Biochemist: A glutamate on a loop of the target has both CDR2 and CDR3 of our nanobody gathered around it. The target is a contact-dependent growth inhibition system immunity protein from Nocardiopsis, possibly just one domain of it.

The target sequence is MSNIEEKYPTIKKLFITYLHQDWTIDGENLPDLFENLKALQGMSADLIQEINSLLSENYSNEDLDYIFFNRWLAGYEPDEDEGETWHDVLRQIRSISESYSQK

The starting nanobody is QVQLVESGGGLVQAGGSLRLSCAASGSTLSKYAVGWYRQAPGKQRDFLAVILRRGYTNYADSVKGRFTISRDNAKNTAYLQMNSLKVEDTAVYYCAALNTRNAAEQYWGQGTQVTVSS

Modelled complex:
Amino acid sequence: MSNIEEKYPTIKKLFITYLHQDWTIDGENLPDLFENLKALQGMSADLIQEINSLLSENYSNEDLDYIFFNRWLAGYEPDEDEGETWHDVLRQIRSISESYSQK
Amino acid sequence: QVQLVESGGGLVQAGGSLRLSCAASGSTLSKYAVGWYRQAPGKQRDFLAVILRRGYTNYADSVKGRFTISRDNAKNTAYLQMNSLKVEDTAVYYCAALNTRNAAEQYWGQGTQVTVSS
């Protein structure tokens, strides 16, 4: 098994430090968190690179559930009622990150 | 709108056990993560445990191994099993239903008192 923590340290930091069980203290949703927190804006270039690399792999949604929920203890969840997967959440984070890395 | 009512609190001797319930009405609890928190007099509210929609759990270090969160979506209820209770666990216990994508959607119970005597 590849060591995802070594491959994706910035994604790990995003979830452990900011998208934990109390993430709602910092904002209403993902875009609002990035707007409110300069640290997340500063991670944007690294997030884009790591998300592109992760999405190029063949992780299943079940693999990502285990990583994000079990290993990284995420408090943010994909919206299953809307068919959202972890891949969709990562694409959203990449899109948000791109708006800050252009500055 | 979701209304939450905690129950199962009361007086218990140190080393004892209690099971708290968080019964939901007005909407289905299965759409939310459920968290348990507590607040002792003069202190800030502390996180204890959360159970996500997919069933993953996380615990504060202070209760890990002693407390167990669970949910029964068919009964629209979540639970906190509290074992090996200590006097330090004395507090008002709250459950919360949390939209894990939108912080504007949170619902809180009014709390249930737990008192642990030596």
């Amino acid at each position: 098994m590849s060591n995802i923590e070594e491959k994706y340290p910035t994604i790990k930091k995003l979830f452990i430090t900011y998208l934990h069980q109390d993430w709602t203290i910092d904002g209403e949703n993902l875009p609002d968190l990035f707007e409110n927190l300069k640290a997340l804006q500063g991670m944007s270039a690294d997030l884009i690179q790591e998300i592109n690399s992760l999405l190029s792999e063949n992780y299943s949604n079940e693999d990502l559930d285990y990583i994000f929920f079990n290993r990284w203890l995420a408090g943010y969840e994909p919206d299953e009622d809307e068919g959202e997967t972890w891949h969709d959440v990562l694409r959203q984070i990449r899109s948000i990150s791109e708006s800050y890395s252009q500055k | 709108q979701v209304q939450l009512v905690e129950s199962g609190g009361g007086l218990v001797q140190a080393g004892g056990s209690l099971r708290l319930s968080c019964a939901a009405s007005g909407s289905t609890l299965s759409k939310y993560a459920v968290g348990w928190y507590r607040q002792a007099p003069g202190k800030q509210r502390d996180f204890l445990a959360v159970i996500l929609r997919r069933g993953y759990t996380n615990y504060a270090d202070s209760v890990k191994g002693r407390f167990t969160i669970s949910r029964d979506n068919a009964k629209n209820t979540a639970y906190l099993q509290m074992n090996s209770l200590k006097v330090e666990d004395t507090a008002v216990y709250y459950c919360a239903a949390l939209n894990t994508r939108n912080a504007a959607e949170q619902y809180w119970g009014q709390g249930t008192q737990v008192t642990v005597s030596s």

How does the rest fit together?

Structural biologist: Every structure and outcome here is computed, and none comes from measurement. Numbering runs sequentially along each chain, with no antibody scheme. Your glutamate is Glu77, in an acidic stretch with Asp79, Glu80 and Asp81. The nanobody's CDR2 reaches that stretch and a helix bearing Asp65 and Phe69. CDR3 spans from the target's Glu77 loop to its Thr24 and Glu28, while framework Phe47 rests on the target's Gln21.

Biochemist: What does the swap T100L do in the nanobody's CDR3?

Structural biologist: The candidate scores below the starting design, which stays as the current lead. Thr100 lies against the target's Gly75 and Glu77 and hydrogen bonds to that glutamate. Leucine has no hydroxyl to offer, which may matter, but the complex is too uncertain to say where it sits.

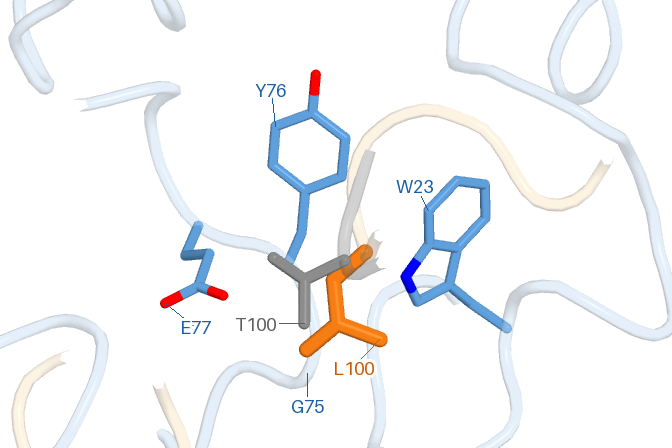
The T100L swap near Trp23, Gly75, Tyr76 and Glu77, with the old side chain gray, the new one orange and target residues blue. Dashes in these pictures mark polar contacts in a single prediction; the text follows the consensus of the predictions, so the two can differ.

Biochemist: And A103G, further along CDR3?

Structural biologist: Computed binding goes up sharply, making this the current lead. Ala103 touches the target's Thr24 and Glu28, with a backbone-to-backbone hydrogen bond to Glu28. Glycine gives up the packing but keeps the bond, and the nanobody's framework Tyr37 gains a hydrogen bond to the target's Asp22. Losing the methyl perhaps lets the loop settle more comfortably.

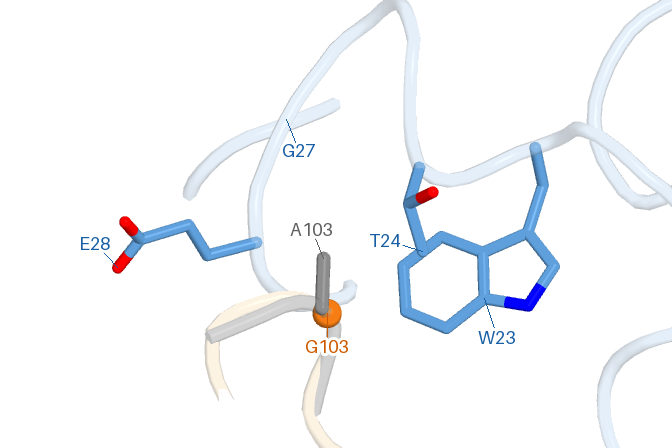
The A103G swap beside the target's Thr24 and Glu28.

Biochemist: How does T100L fare with Gly103 in place?

Structural biologist: It ranks far lower than the current lead. Thr100 now holds the target's Glu77 through both backbone and side-chain hydrogen bonds. Leucine makes neither, and only grazes Trp23, Gly75, Tyr76 and Glu77. A greasy side chain seems a poor partner for that carboxylate.

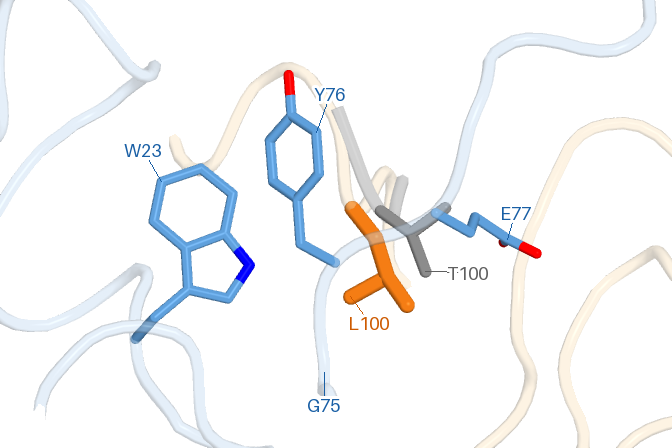
The T100L swap with the target's Trp23, Gly75, Tyr76 and Glu77.

Biochemist: What about T100I, which branches like threonine?

Structural biologist: Predicted binding is much weaker. Isoleucine lies against the target's Glu77 and Asp79 without threonine's hydrogen bonds. The nanobody's Leu52 picks up Gly75 and its Arg101 bonds to the Glu77 backbone, while its Tyr56 leaves Asp65. Branching evidently isn't enough, so I infer that the small polar side chain matters.

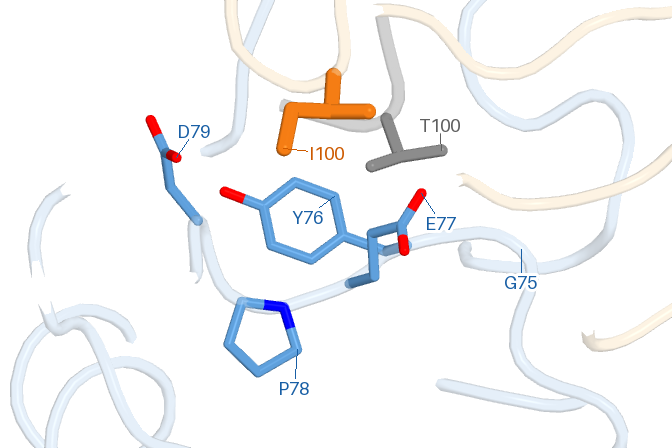
The T100I swap along the target loop from Gly75 to Asp79.

Biochemist: In CDR2, what comes of Y56F?

Structural biologist: The candidate scores about level with the current lead, so we keep tyrosine. The nanobody's Tyr56 rests on Asp65 and Phe69 of the target helix. Phenylalanine does the same and also reaches Asn70. The ring appears to do the work, with little help from the hydroxyl.

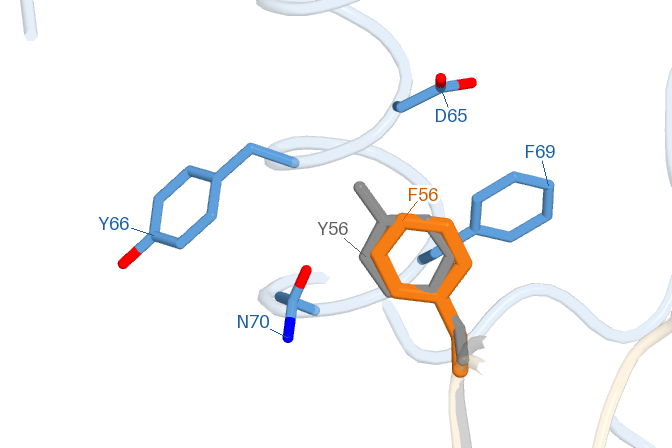
The Y56F swap beside the target's Asp65, Tyr66, Phe69 and Asn70.

Biochemist: Suppose we put a ring nearby in CDR2, with L52F.

Structural biologist: Computed binding goes down a long way. Leu52 sits against the target's Phe69 and Glu77. Phenylalanine keeps both and adds Gly75, but the nanobody's Arg53 and Thr100 lose their backbone hydrogen bonds to Glu77. The extra bulk probably pushes those partners out of position.

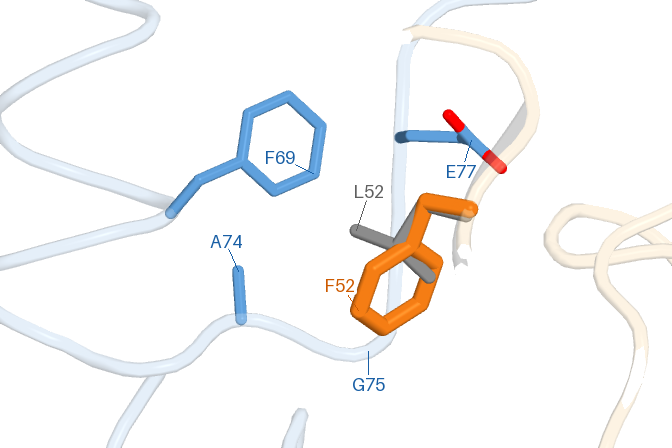
The L52F swap among the target's Phe69, Ala74, Gly75 and Glu77.

Biochemist: Back in CDR3, how does R101F compare?

Structural biologist: It ranks higher and becomes the current lead. Arg101 lies along the target's Tyr76, Glu77 and Asp79, with a hydrogen bond to Tyr76 and a salt bridge to Glu84. Phenylalanine simply rests on Tyr76 and Asp79. The nanobody's Arg54 gains a backbone hydrogen bond to Glu77 but stops packing on Glu80, and the Tyr37 bond to Asp22 disappears. A ring against Tyr76 may be worth more than the charge, even on this acidic surface.

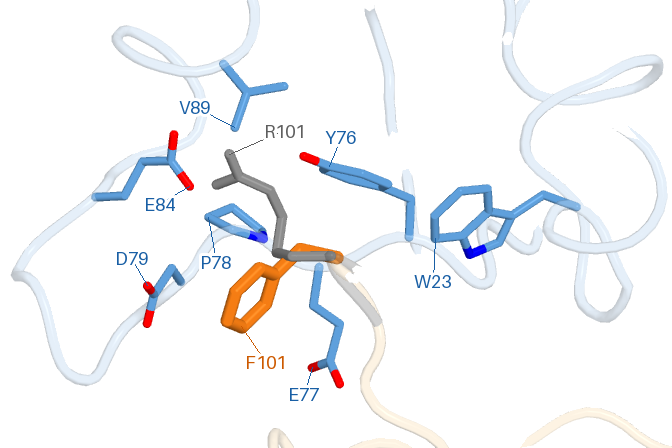
The R101F swap near the target's Tyr76, Glu77, Asp79 and Glu84.

Biochemist: And exchanging a CDR2 arginine for a ring, R54Y?

Structural biologist: That scores far below the current lead. Arg54 forms a salt bridge with the target's Asp65, leans on Phe69 and bonds through its backbone to Glu77. The tyrosine candidate has no reliably predicted arrangement, so I can't describe its contacts. Losing a positive charge beside Asp65 is a plausible cause.

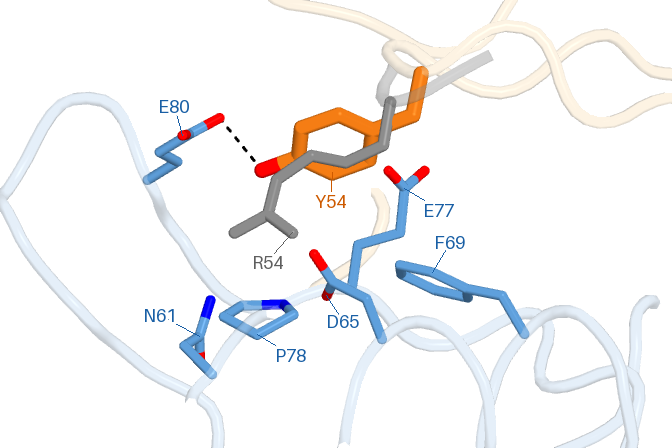
The R54Y swap with the target's Asp65, Phe69, Glu77 and Glu80.

Biochemist: What happens if L52R adds a positive charge to CDR2?

Structural biologist: Predicted binding is weaker, so leucine stays. Arginine keeps leucine's contacts with the target's Phe69 and Glu77 and hydrogen bonds to the backbone of Leu73 and Ala74. The nanobody's Tyr37 also regains Asp22. However, its Arg53 and Arg54 lose their backbone bonds to Glu77, and Arg53 no longer lies against that residue. As with phenylalanine, a larger side chain seems to disturb its neighbors.

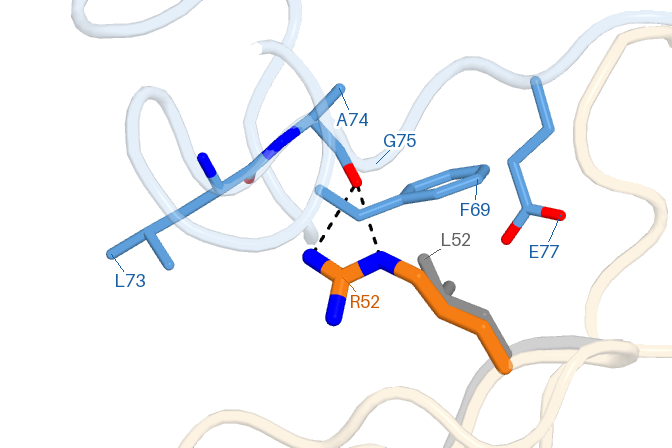
The L52R swap beside the target's Phe69, Leu73, Ala74 and Glu77.

Biochemist: What about V50S, at the beginning of CDR2?

Structural biologist: This candidate scores above the current lead and replaces it. Valine and serine both merely brush the target's Gln21, so the direct contact explains little. The nanobody's Tyr37 does recover its hydrogen bond to Asp22. A small polar residue may suit these polar surroundings, though that bond alone hasn't tracked the outcomes.

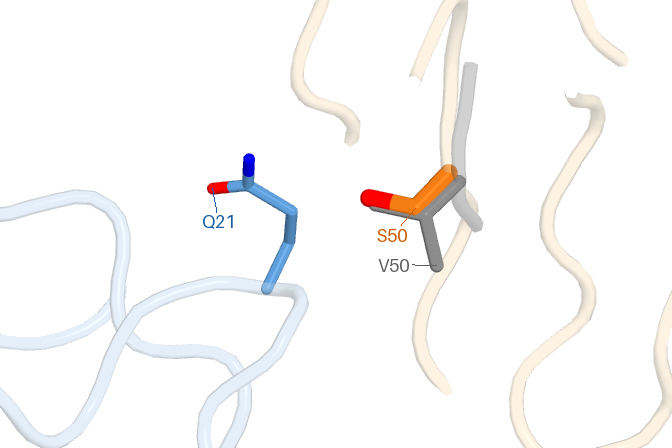
The V50S swap next to the target's Gln21.

Biochemist: Returning to CDR3, what does G103D give?

Structural biologist: A large drop in computed binding. Gly103's backbone hydrogen bond to the target's Glu28 is gone, and aspartate hardly reaches Glu28 or Asn29. The nanobody's Ala104 takes over the bond and touches Thr24, while its Tyr56 loses Asp65. The loop appears to shift to accommodate a side chain, and repulsion from Glu28 could add to the cost.

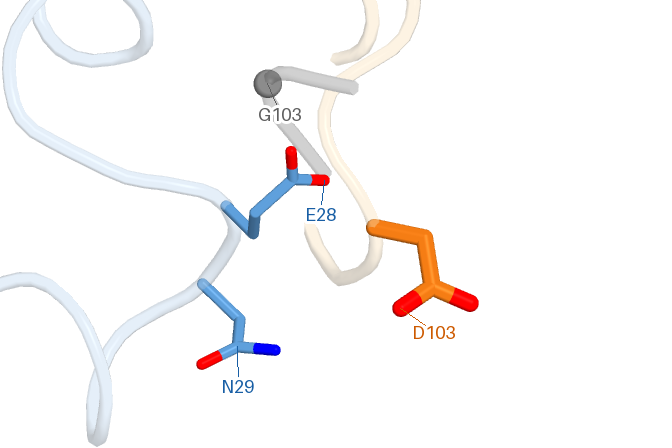
The G103D swap near the target's Glu28 and Asn29, with the old binder laid onto the new pose.

Biochemist: And F101L, keeping that CDR3 position hydrophobic?

Structural biologist: It ranks much lower. Phe101 covers the target's Tyr76 and Asp79, whereas leucine retains only Asp79. The nanobody's Leu52 and Arg54 gain packing on Gly75 and Glu80 respectively, but Thr100 loses its backbone bond to Glu77 and Tyr56 leaves Asp65. Both arginine and phenylalanine reach Tyr76, which suggests that reach and a flat face count for more than hydrophobicity alone.

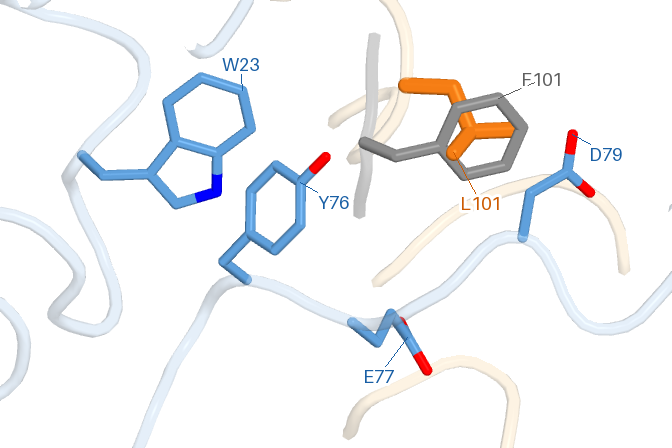
The F101L swap with the target's Trp23, Tyr76, Glu77 and Asp79.

Biochemist: How does G103N go, with an uncharged amide?

Structural biologist: Predicted binding is far weaker than with glycine. Asparagine preserves the backbone hydrogen bond to the target's Glu28. The nanobody's Ala104 also bonds to Glu28 and touches Thr24, and its Arg54 packs against Glu80, so the contacts don't explain the fall. Since alanine, aspartate and asparagine all trail glycine, I suspect the loop needs its compactness or backbone freedom.

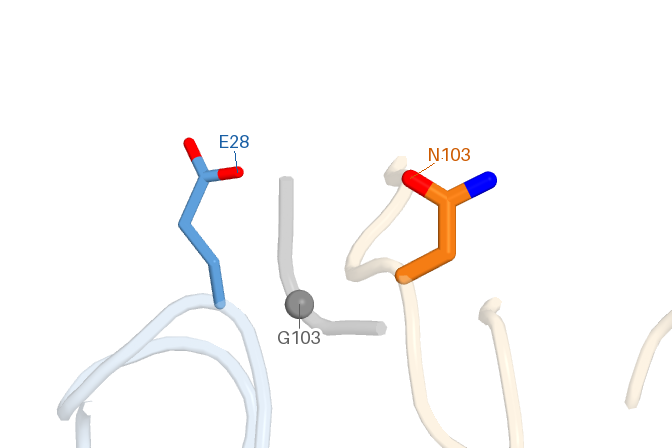
The G103N swap beside the target's Glu28, with the old binder laid onto the new pose.

Biochemist: What about R53K in CDR2, which keeps the charge?

Structural biologist: Computed binding goes down steeply. Arg53 lies along the target's Glu77 and Glu80 and forms a salt bridge with Asp81. Lysine keeps the packing and backbone bond at Glu77 but loses Glu80 and Asp81, and the nanobody's Tyr56 slips off Asp65. Arginine's longer reach and broad guanidinium group probably span these acids in a way lysine can't.

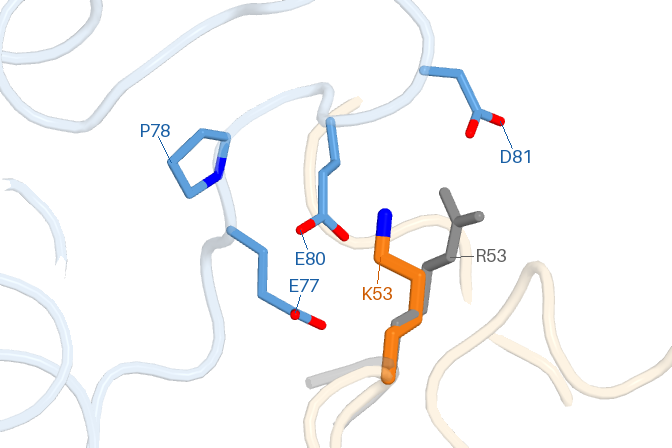
The R53K swap near the target's Glu77, Glu80 and Asp81.

Biochemist: And S50D in the same loop?

Structural biologist: The candidate falls far below the current lead. Aspartate, like serine, has only a glancing contact with the target's Gln21. However, the nanobody's Tyr37 loses its bond to Asp22, and its Asn58 comes off Leu73. A negative charge may be unwelcome facing so acidic a target.

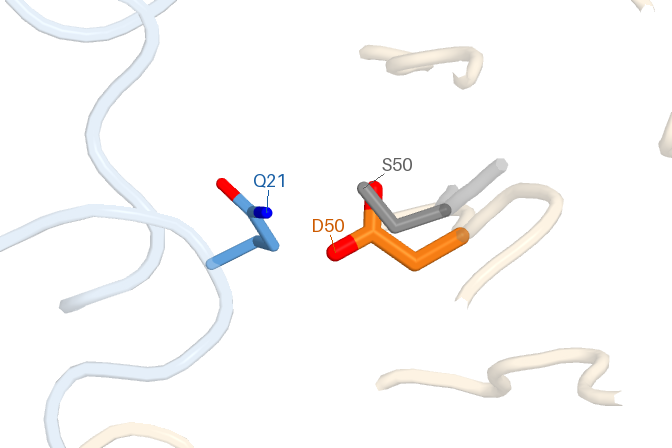
The S50D swap next to the target's Gln21.

Biochemist: How does L52N turn out, similar in size but polar?

Structural biologist: Predicted binding is essentially unchanged, and we keep leucine. Asparagine stays against the target's Glu77 but lets go of Phe69. The nanobody's Tyr56 gains contact with Tyr66, while Thr100 loses its side-chain bond to Glu77 and keeps the backbone one. Position 52 thus seems more sensitive to size than polarity, and that Thr100 bond isn't indispensable by itself.

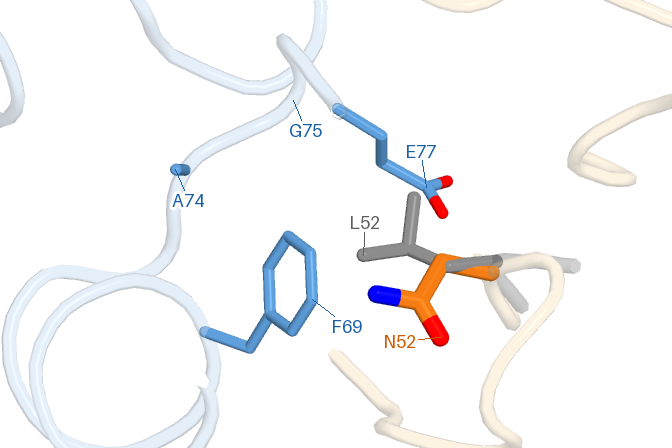
The L52N swap among the target's Phe69, Ala74, Gly75 and Glu77.

Biochemist: Which design is best overall?

Structural biologist: The one carrying A103G, R101F and V50S. It ranks far higher than the starting nanobody, and its interface is confidently predicted.

Its sequence is QVQLVESGGGLVQAGGSLRLSCAASGSTLSKYAVGWYRQAPGKQRDFLASILRRGYTNYADSVKGRFTISRDNAKNTAYLQMNSLKVEDTAVYYCAALNTFNGAEQYWGQGTQVTVSS

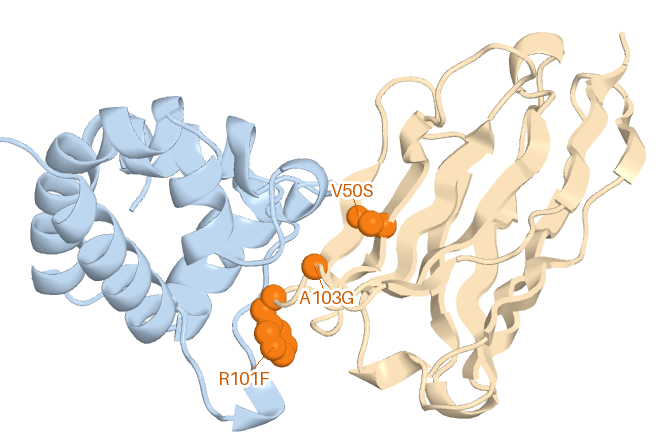
The whole final complex, with the target pale blue, the binder pale orange and side chains that differ from the start as orange spheres.

Biochemist: So what does this target want from a binder?

Structural biologist: The predictions favor backbone hydrogen bonds to the target's Glu77 from nanobody positions 53, 54 and 100, with a small polar threonine at 100. They favor arginine at 53 for the target's Asp81, and at 54 for its Asp65 and Glu80. Aromatic rings suit position 101, against the target's Tyr76, and position 56, against its Phe69, where tyrosine and phenylalanine both serve. Position 103 does best as glycine, bonded to the target's Glu28 backbone. Serine suits position 50, and a medium-sized leucine or asparagine suits 52.

The predictions disfavor bulk at 52, leucine or isoleucine at 100, leucine at 101, aspartate at 50 and every side chain tried at 103. They also argue against lysine at 53 and tyrosine at 54. Above all, they warn against adding contacts at the expense of the backbone bonds to Glu77.